# Tuning a minibinder against an ArnR1-like protein

The target, an ArnR1-like winged helix-turn-helix domain-containing protein from Candidatus Methanodesulfokores washburnensis: MPERGGRYLEMLFRVLKIISDNNGKSTLVVLSYIKDYYGDEHICRAILRFFERKGLIKKERDSRKIKIYITDRARWILNNNHNGSDKPVWVRDVLNLTKGLAGAVTFARHKRKIQRKIAKEKPRIMARLLKKKAG

The starting 64-residue minibinder: MTKLEELESYMEYFDKSVTELYKKVKEGDYEEAENLMFKVGIYKYPIIDLYEEIMNESDDDDDD

Predicted complex (target, then binder):
Amino acid sequence: MPERGGRYLEMLFRVLKIISDNNGKSTLVVLSYIKDYYGDEHICRAILRFFERKGLIKKERDSRKIKIYITDRARWILNNNHNGSDKPVWVRDVLNLTKGLAGAVTFARHKRKIQRKIAKEKPRIMARLLKKKAG
Amino acid sequence: MTKLEELESYMEYFDKSVTELYKKVKEGDYEEAENLMFKVGIYKYPIIDLYEEIMNESDDDDDD
Repeated sequence: MPERGGRYLEMLFRVLKIISDNNGKSTLVVLSYIKDYYGDEHICRAILRFFERKGLIKKERDSRKIKIYITDRARWILNNNHNGSDKPVWVRDVLNLTKGLAGAVTFARHKRKIQRKIAKEKPRIMARLLKKKAG
Repeated sequence: MTKLEELESYMEYFDKSVTELYKKVKEGDYEEAENLMFKVGIYKYPIIDLYEEIMNESDDDDDD
């Protein structure tokens, strides 16, 4: 019987390996390999943002493309403790993040504030997006 | 897809996942509830990041 969150740790580790094997490739190339593995672009893009926020990947603009690189922290994780008794604590702690329904309710309130702010600012945001398309 | 459209879709996916999570907990399907907890936990990151990018005019960094 897997540990709580253990299957998600393995899933995240495998995605990180895919990124490492394709180090320096564009976001689109990386997503194509991750989607073949997990089948859902939404979760795959969300995982990439999670990894970036945790310092495991970085994105660098090269002309019109964004390329994805693993960091030294991610390289250490992949080479040293990925299969040992000491699983990466940061991954397990992050996957334990919501602590059930209370965590979901807390973020849902924050998301509603985001929704209200977006609705209030929508004319300015849309004007900026139209200007960027034109110019 | 614009950053705004992308943000709105992630907020929708989050809401659906939370709704289904409540349902699965009530039904006692704790294995599926755990899967939904993972989705809820992961979806919040693009929501936060896209919101910050939109509000801080970081659109120039978006490649897709």

The site is mostly helical. One part offers hydrophobic target residues I43, A46, I47 and F50 alongside H42, R49 and R53. Another runs from L97 to L129, mixing hydrophobic and largely basic side chains. The binder meets them with two helices.

All structures and effects on binding are computed estimates, untested by experiment. Each variant is built on the current lead, initially the starting design, and every replacement is in the binder.

## 1. M11→K

Does M11→K make the binder–target association less stable?

Result: Yes, it is predicted to become far less stable.

In helix 1, binder M11 rests against target K111 and Q115. The variant has no reliable placement, plausibly because lysine brings positive charge beside K111.

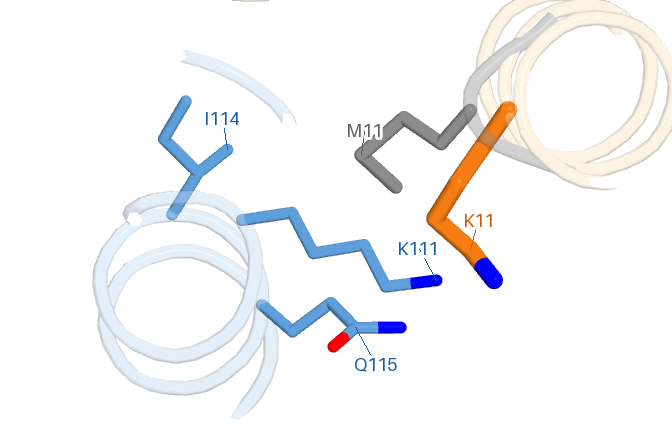
M11→K, with the old side chain gray, the new one orange, and target K111, I114 and Q115 blue. Dashes in these pictures mark polar contacts in a single prediction; a bond that most other predictions lack is treated as absent in the text.

## 2. I42→K/I54→L

Does I42→K/I54→L bring a gain of affinity?

Result: No, predicted affinity falls sharply.

In helix 2, binder I42 sits among target I43, A46, I47 and F50, while I54 touches target I125 and makes a backbone hydrogen bond to R128. No dependable pose emerges. Charge in a hydrophobic patch is the likelier culprit, but neither replacement is isolated.

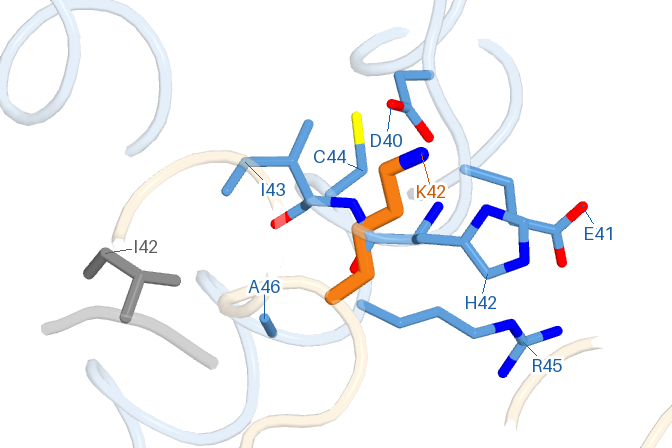
I42→K, laid onto the earlier pose beside target H42, I43 and A46.

## 3. K44→Q/S58→L

Does K44→Q/S58→L sacrifice binding strength?

Result: No, predicted strength improves, and this variant becomes the current lead.

Both positions lie in helix 2. Glutamine retains lysine's contact with target F107. Serine has no stable partner, whereas leucine meets target E121, R124 and I125, and binder D61 and D62 gain salt bridges to target R128 and R124, respectively. Extra packing may help, as may removing charge beside F107.

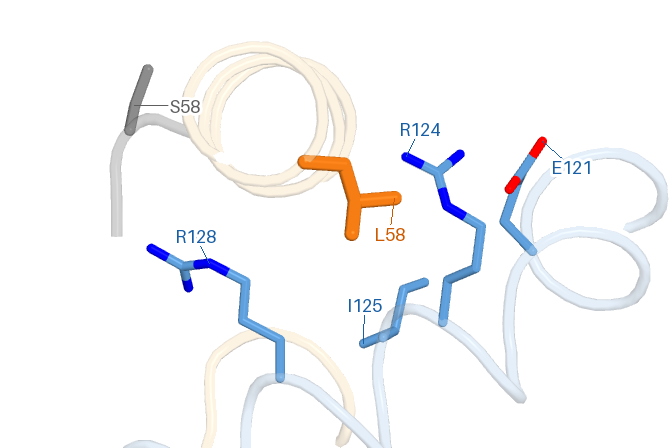
S58→L near target E121, R124, I125 and R128, with the old binder laid onto the new pose.

## 4. I42→M

Relative to the current lead, would I42→M be expected to raise or lower binding?

Result: Neither; predicted binding is about the same, and the lead stays.

Methionine keeps isoleucine's contacts with target I43, I47, F50 and L97 but misses A46. Elsewhere, binder D49 loses its salt bridge to target R49. The patch seems to tolerate another sizeable hydrophobic side chain.

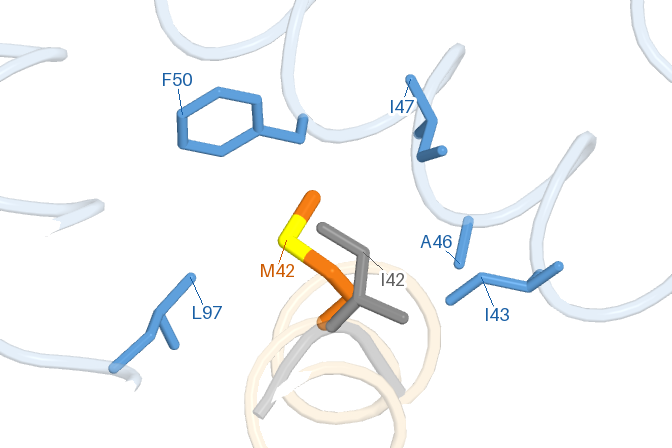
I42→M among target I43, A46, I47, F50 and L97.

## 5. Y51→F

Does Y51→F weaken the interaction with the target?

Result: No, the modeled interaction is essentially unaffected, and tyrosine stays.

Either ring at this helix 2 position lies against target I114, K117 and I118, suggesting that the hydroxyl adds little.

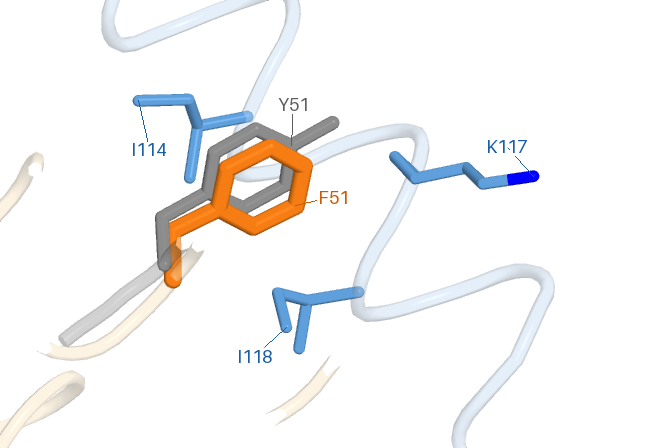
Y51→F beside target I114, K117 and I118.

## 6. Y43→K

Does Y43→K make the association less stable?

Result: Yes, computed stability falls.

Binder Y43, in helix 2, leans on target I43, which lysine only grazes. Binder I42 also loses target I43, and Y45 loses target L97. Exchanging a ring for a flexible, charged chain may loosen the surrounding packing.

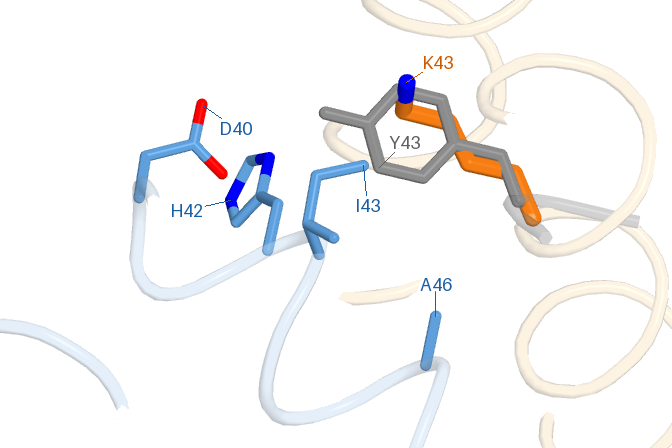
Y43→K near target D40, H42, I43 and A46.

## 7. Y45→H

Is Y45→H a gain-of-affinity replacement?

Result: No, it reduces predicted affinity.

From helix 2, binder Y45 spans target F50, R53 and L97. Histidine reaches only F50, and the salt bridge from binder D49 to target R49 disappears. The smaller, more polar ring probably covers this surface less well.

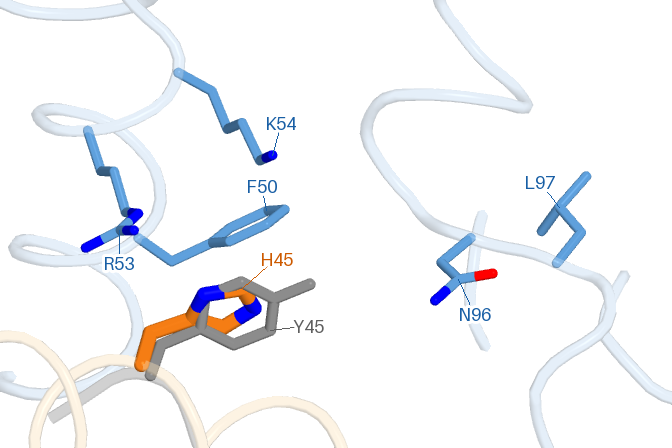
Y45→H beside target F50, R53 and L97.

## 8. P46→W

Does P46→W sacrifice binding strength?

Result: Yes, a great deal of predicted strength is lost.

Binder P46, in helix 2, nestles against target A46 and R49. The tryptophan variant cannot be placed with confidence, perhaps because its bulky rings do not fit.

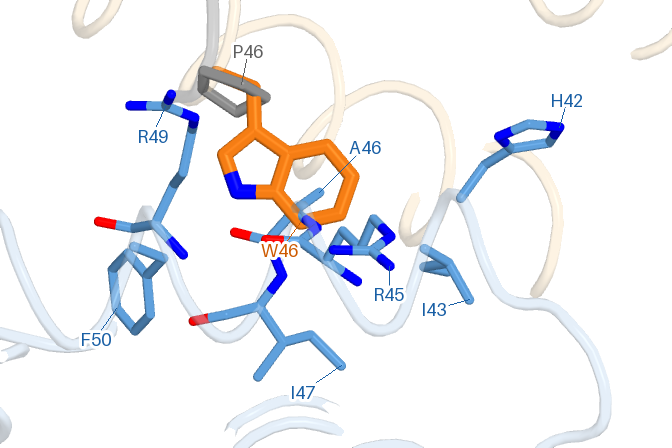
P46→W, laid onto the earlier pose near target A46, R49 and F50.

## 9. E6→Q/I42→T

Would E6→Q/I42→T be expected to raise or lower binding?

Result: Lower it, most likely, and by a wide margin.

Position 6, in helix 1, has no lasting target contact before or after. Threonine gives up isoleucine's hold on target I43, A46, I47, F50 and L97. The binder shifts, and its Y10 and Y13 lose interactions with target H42. Threonine may be too small and polar, although E6→Q could contribute.

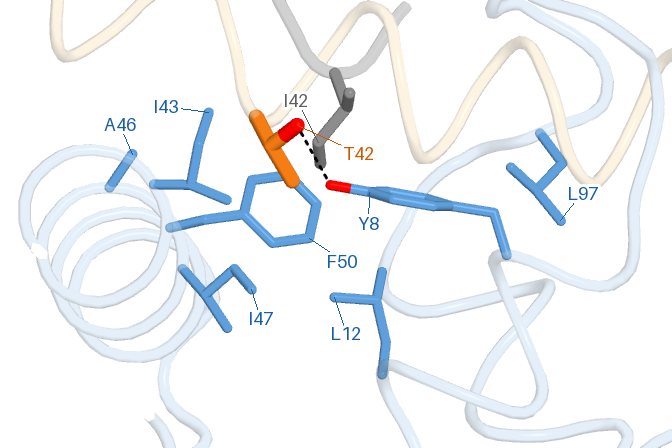
I42→T with target I43, A46, I47, F50 and L97.

## 10. L50→D

Does L50→D weaken the interaction?

Result: No, it is predicted to be essentially unaffected, and leucine stays.

Aspartate turns this helix 2 position's packing against target R49 into a salt bridge. However, binder D49 and E53 lose their bridges to that arginine, and the binder's positive K3 approaches it. The gains and losses may cancel.

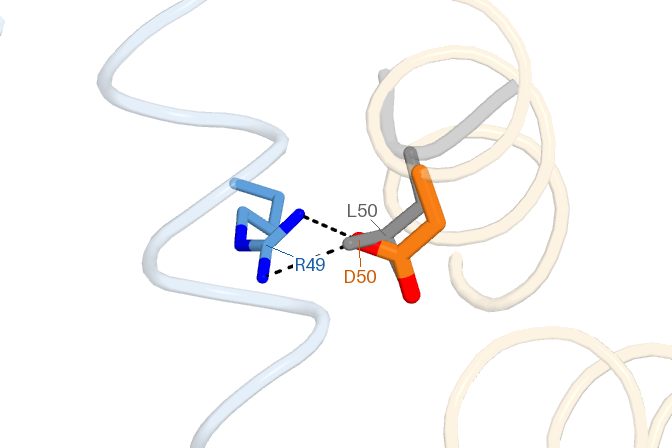
L50→D beside target R49.

## 11. N35→Y

Does N35→Y make the association less stable?

Result: No, the modeled association becomes more stable, and the lead adopts this replacement.

Early in helix 2, asparagine only brushes target R7 and Y8. Tyrosine settles against target M11, while binder E34 trades contact with target R4 for Y8. An aromatic ring against methionine plausibly buries more nonpolar surface.

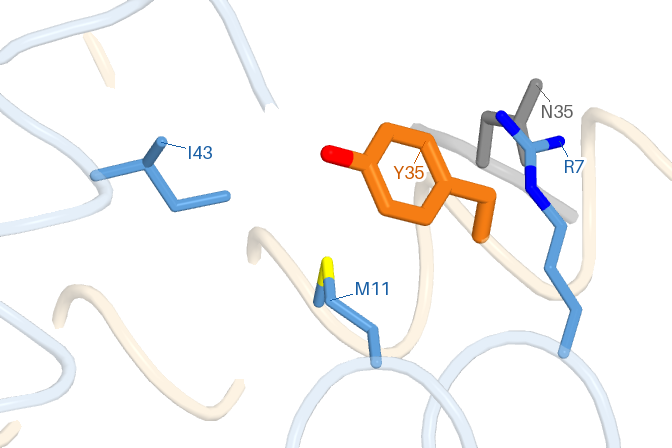
N35→Y near target R7, M11 and I43.

## 12. Y45→H

With binder Y35 in place, is Y45→H a gain-of-affinity replacement?

Result: No, computed affinity drops again.

Histidine now keeps target F50 and R53 but still misses L97, consistent with its shorter reach. The hydrogen bond to target H42 also passes from binder Y43 to Y13.

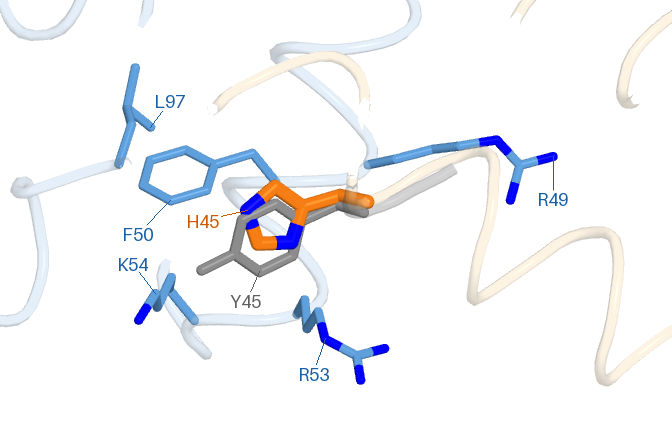
Y45→H with target R49, F50, R53, K54 and L97.

## 13. T2→I

Does T2→I sacrifice binding strength?

Result: Yes, predicted strength declines.

In the binder's opening loop, T2 touches target L129, whereas isoleucine finds no consistent partner. Binder M1 picks up target M126 and L129, but L4 loses target I125. This reshuffling does not clearly explain the decline.

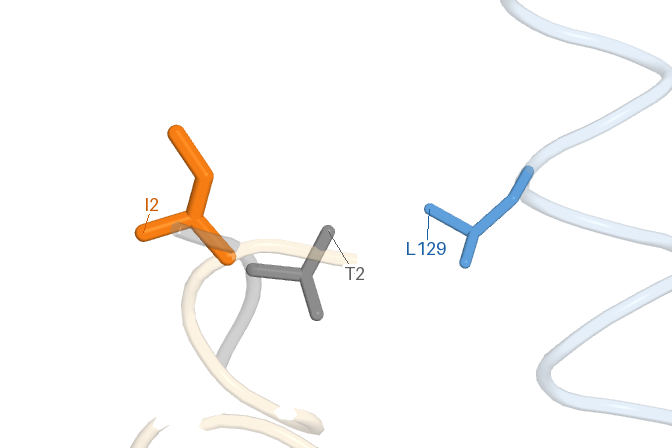
T2→I near target L129.

## 14. E32→K/Y45→M

Relative to the current lead, would E32→K/Y45→M be expected to raise or lower binding?

Result: Lower it, most likely.

Position 32, in helix 2, makes no persistent target contact with either side chain. Methionine retains target F50 and L97 but loses R53. Arginine may prefer an aromatic neighbor, though the charge reversal at 32 could also matter.

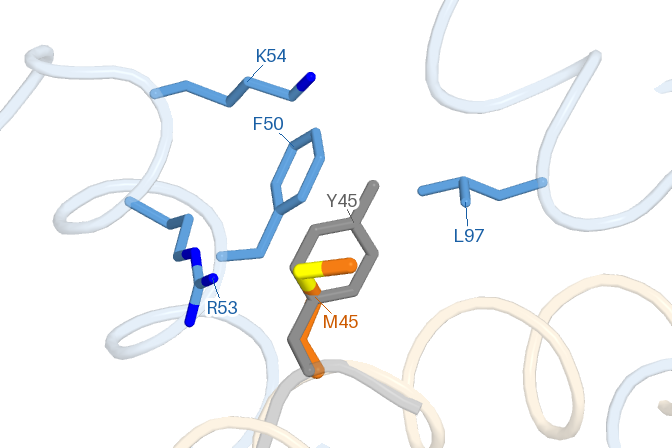
Y45→M beside target F50, R53, K54 and L97.

## 15. Y45→W/L58→I

Does Y45→W/L58→I weaken the interaction?

Result: Yes, the modeled interaction weakens.

Tryptophan keeps target F50 and R53 but exchanges L97 for K54, and binder I42 also loses L97. Isoleucine at 58 keeps target R124 and I125 while trading E121 for R128. Either new shape may fit less well, and their effects cannot be separated.

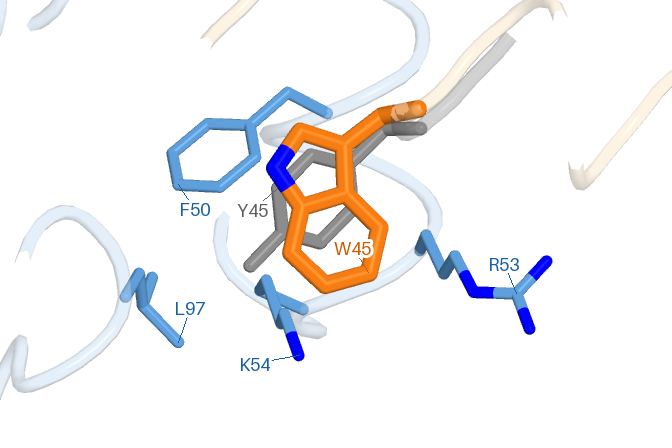
Y45→W beside target F50, R53, K54 and L97.

## 16. P46→N

Does P46→N make the association less stable?

Result: No, predicted stability rises, and this variant becomes the current lead.

Proline simply touches target A46. Asparagine hydrogen-bonds to that residue's backbone and to target R49, against which it also packs. Binder S9 gains a hydrogen bond to target H42 and K39 a salt bridge to target D40, although binder Y10 loses its bond to the H42 backbone and E52 its bridge to target R53. A compact amide seems to supply polar contacts where tryptophan may be too large.

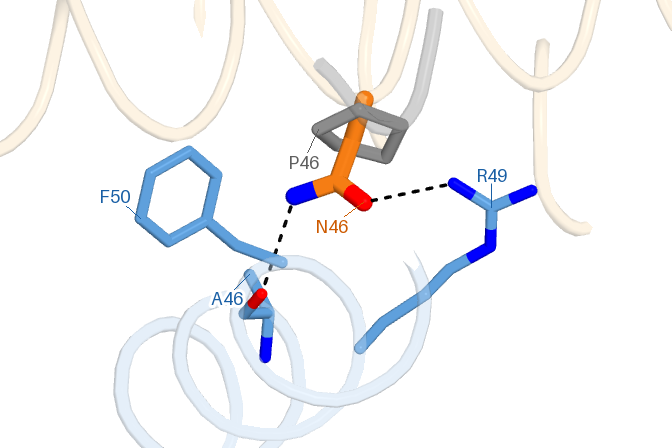
P46→N beside target A46, R49 and F50.

## What the target wants

The best design carries N35→Y/K44→Q/P46→N/S58→L and is predicted to bind far better than the start, with a confidently modeled interface.

Its sequence: MTKLEELESYMEYFDKSVTELYKKVKEGDYEEAEYLMFKVGIYQYNIIDLYEEIMNELDDDDDD

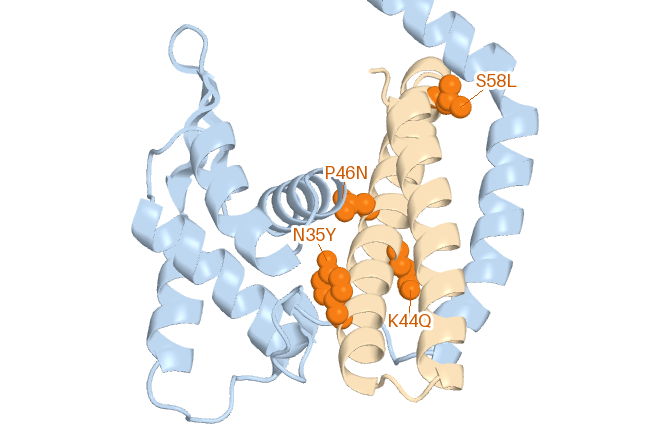
The final complex, with the target pale blue, the binder pale orange, and side chains that differ from the start as orange spheres.

Around target I43 to R53, the predictions favor a sizeable hydrophobic residue at binder position 42, either isoleucine or methionine, with tyrosines at 43 and 45 and a compact hydrogen-bonding asparagine at 46. Binder Y45 touches target K54 rather than L97 in the final model, so reaching L97 is unlikely to be its whole advantage.

Elsewhere, they favor tyrosine at binder position 35 against target M11, and accept tyrosine or phenylalanine at 51. Glutamine at 44, by target F107, and leucine at 58, by target I125, are supported as a pair.

They disfavor lysine at binder positions 11 and 43, histidine at 45, tryptophan at 46 and isoleucine at 2. Paired replacements also caution against lysine or threonine at 42, and methionine or tryptophan at 45. A new salt bridge to target R49 brings no predicted gain when it displaces existing ones.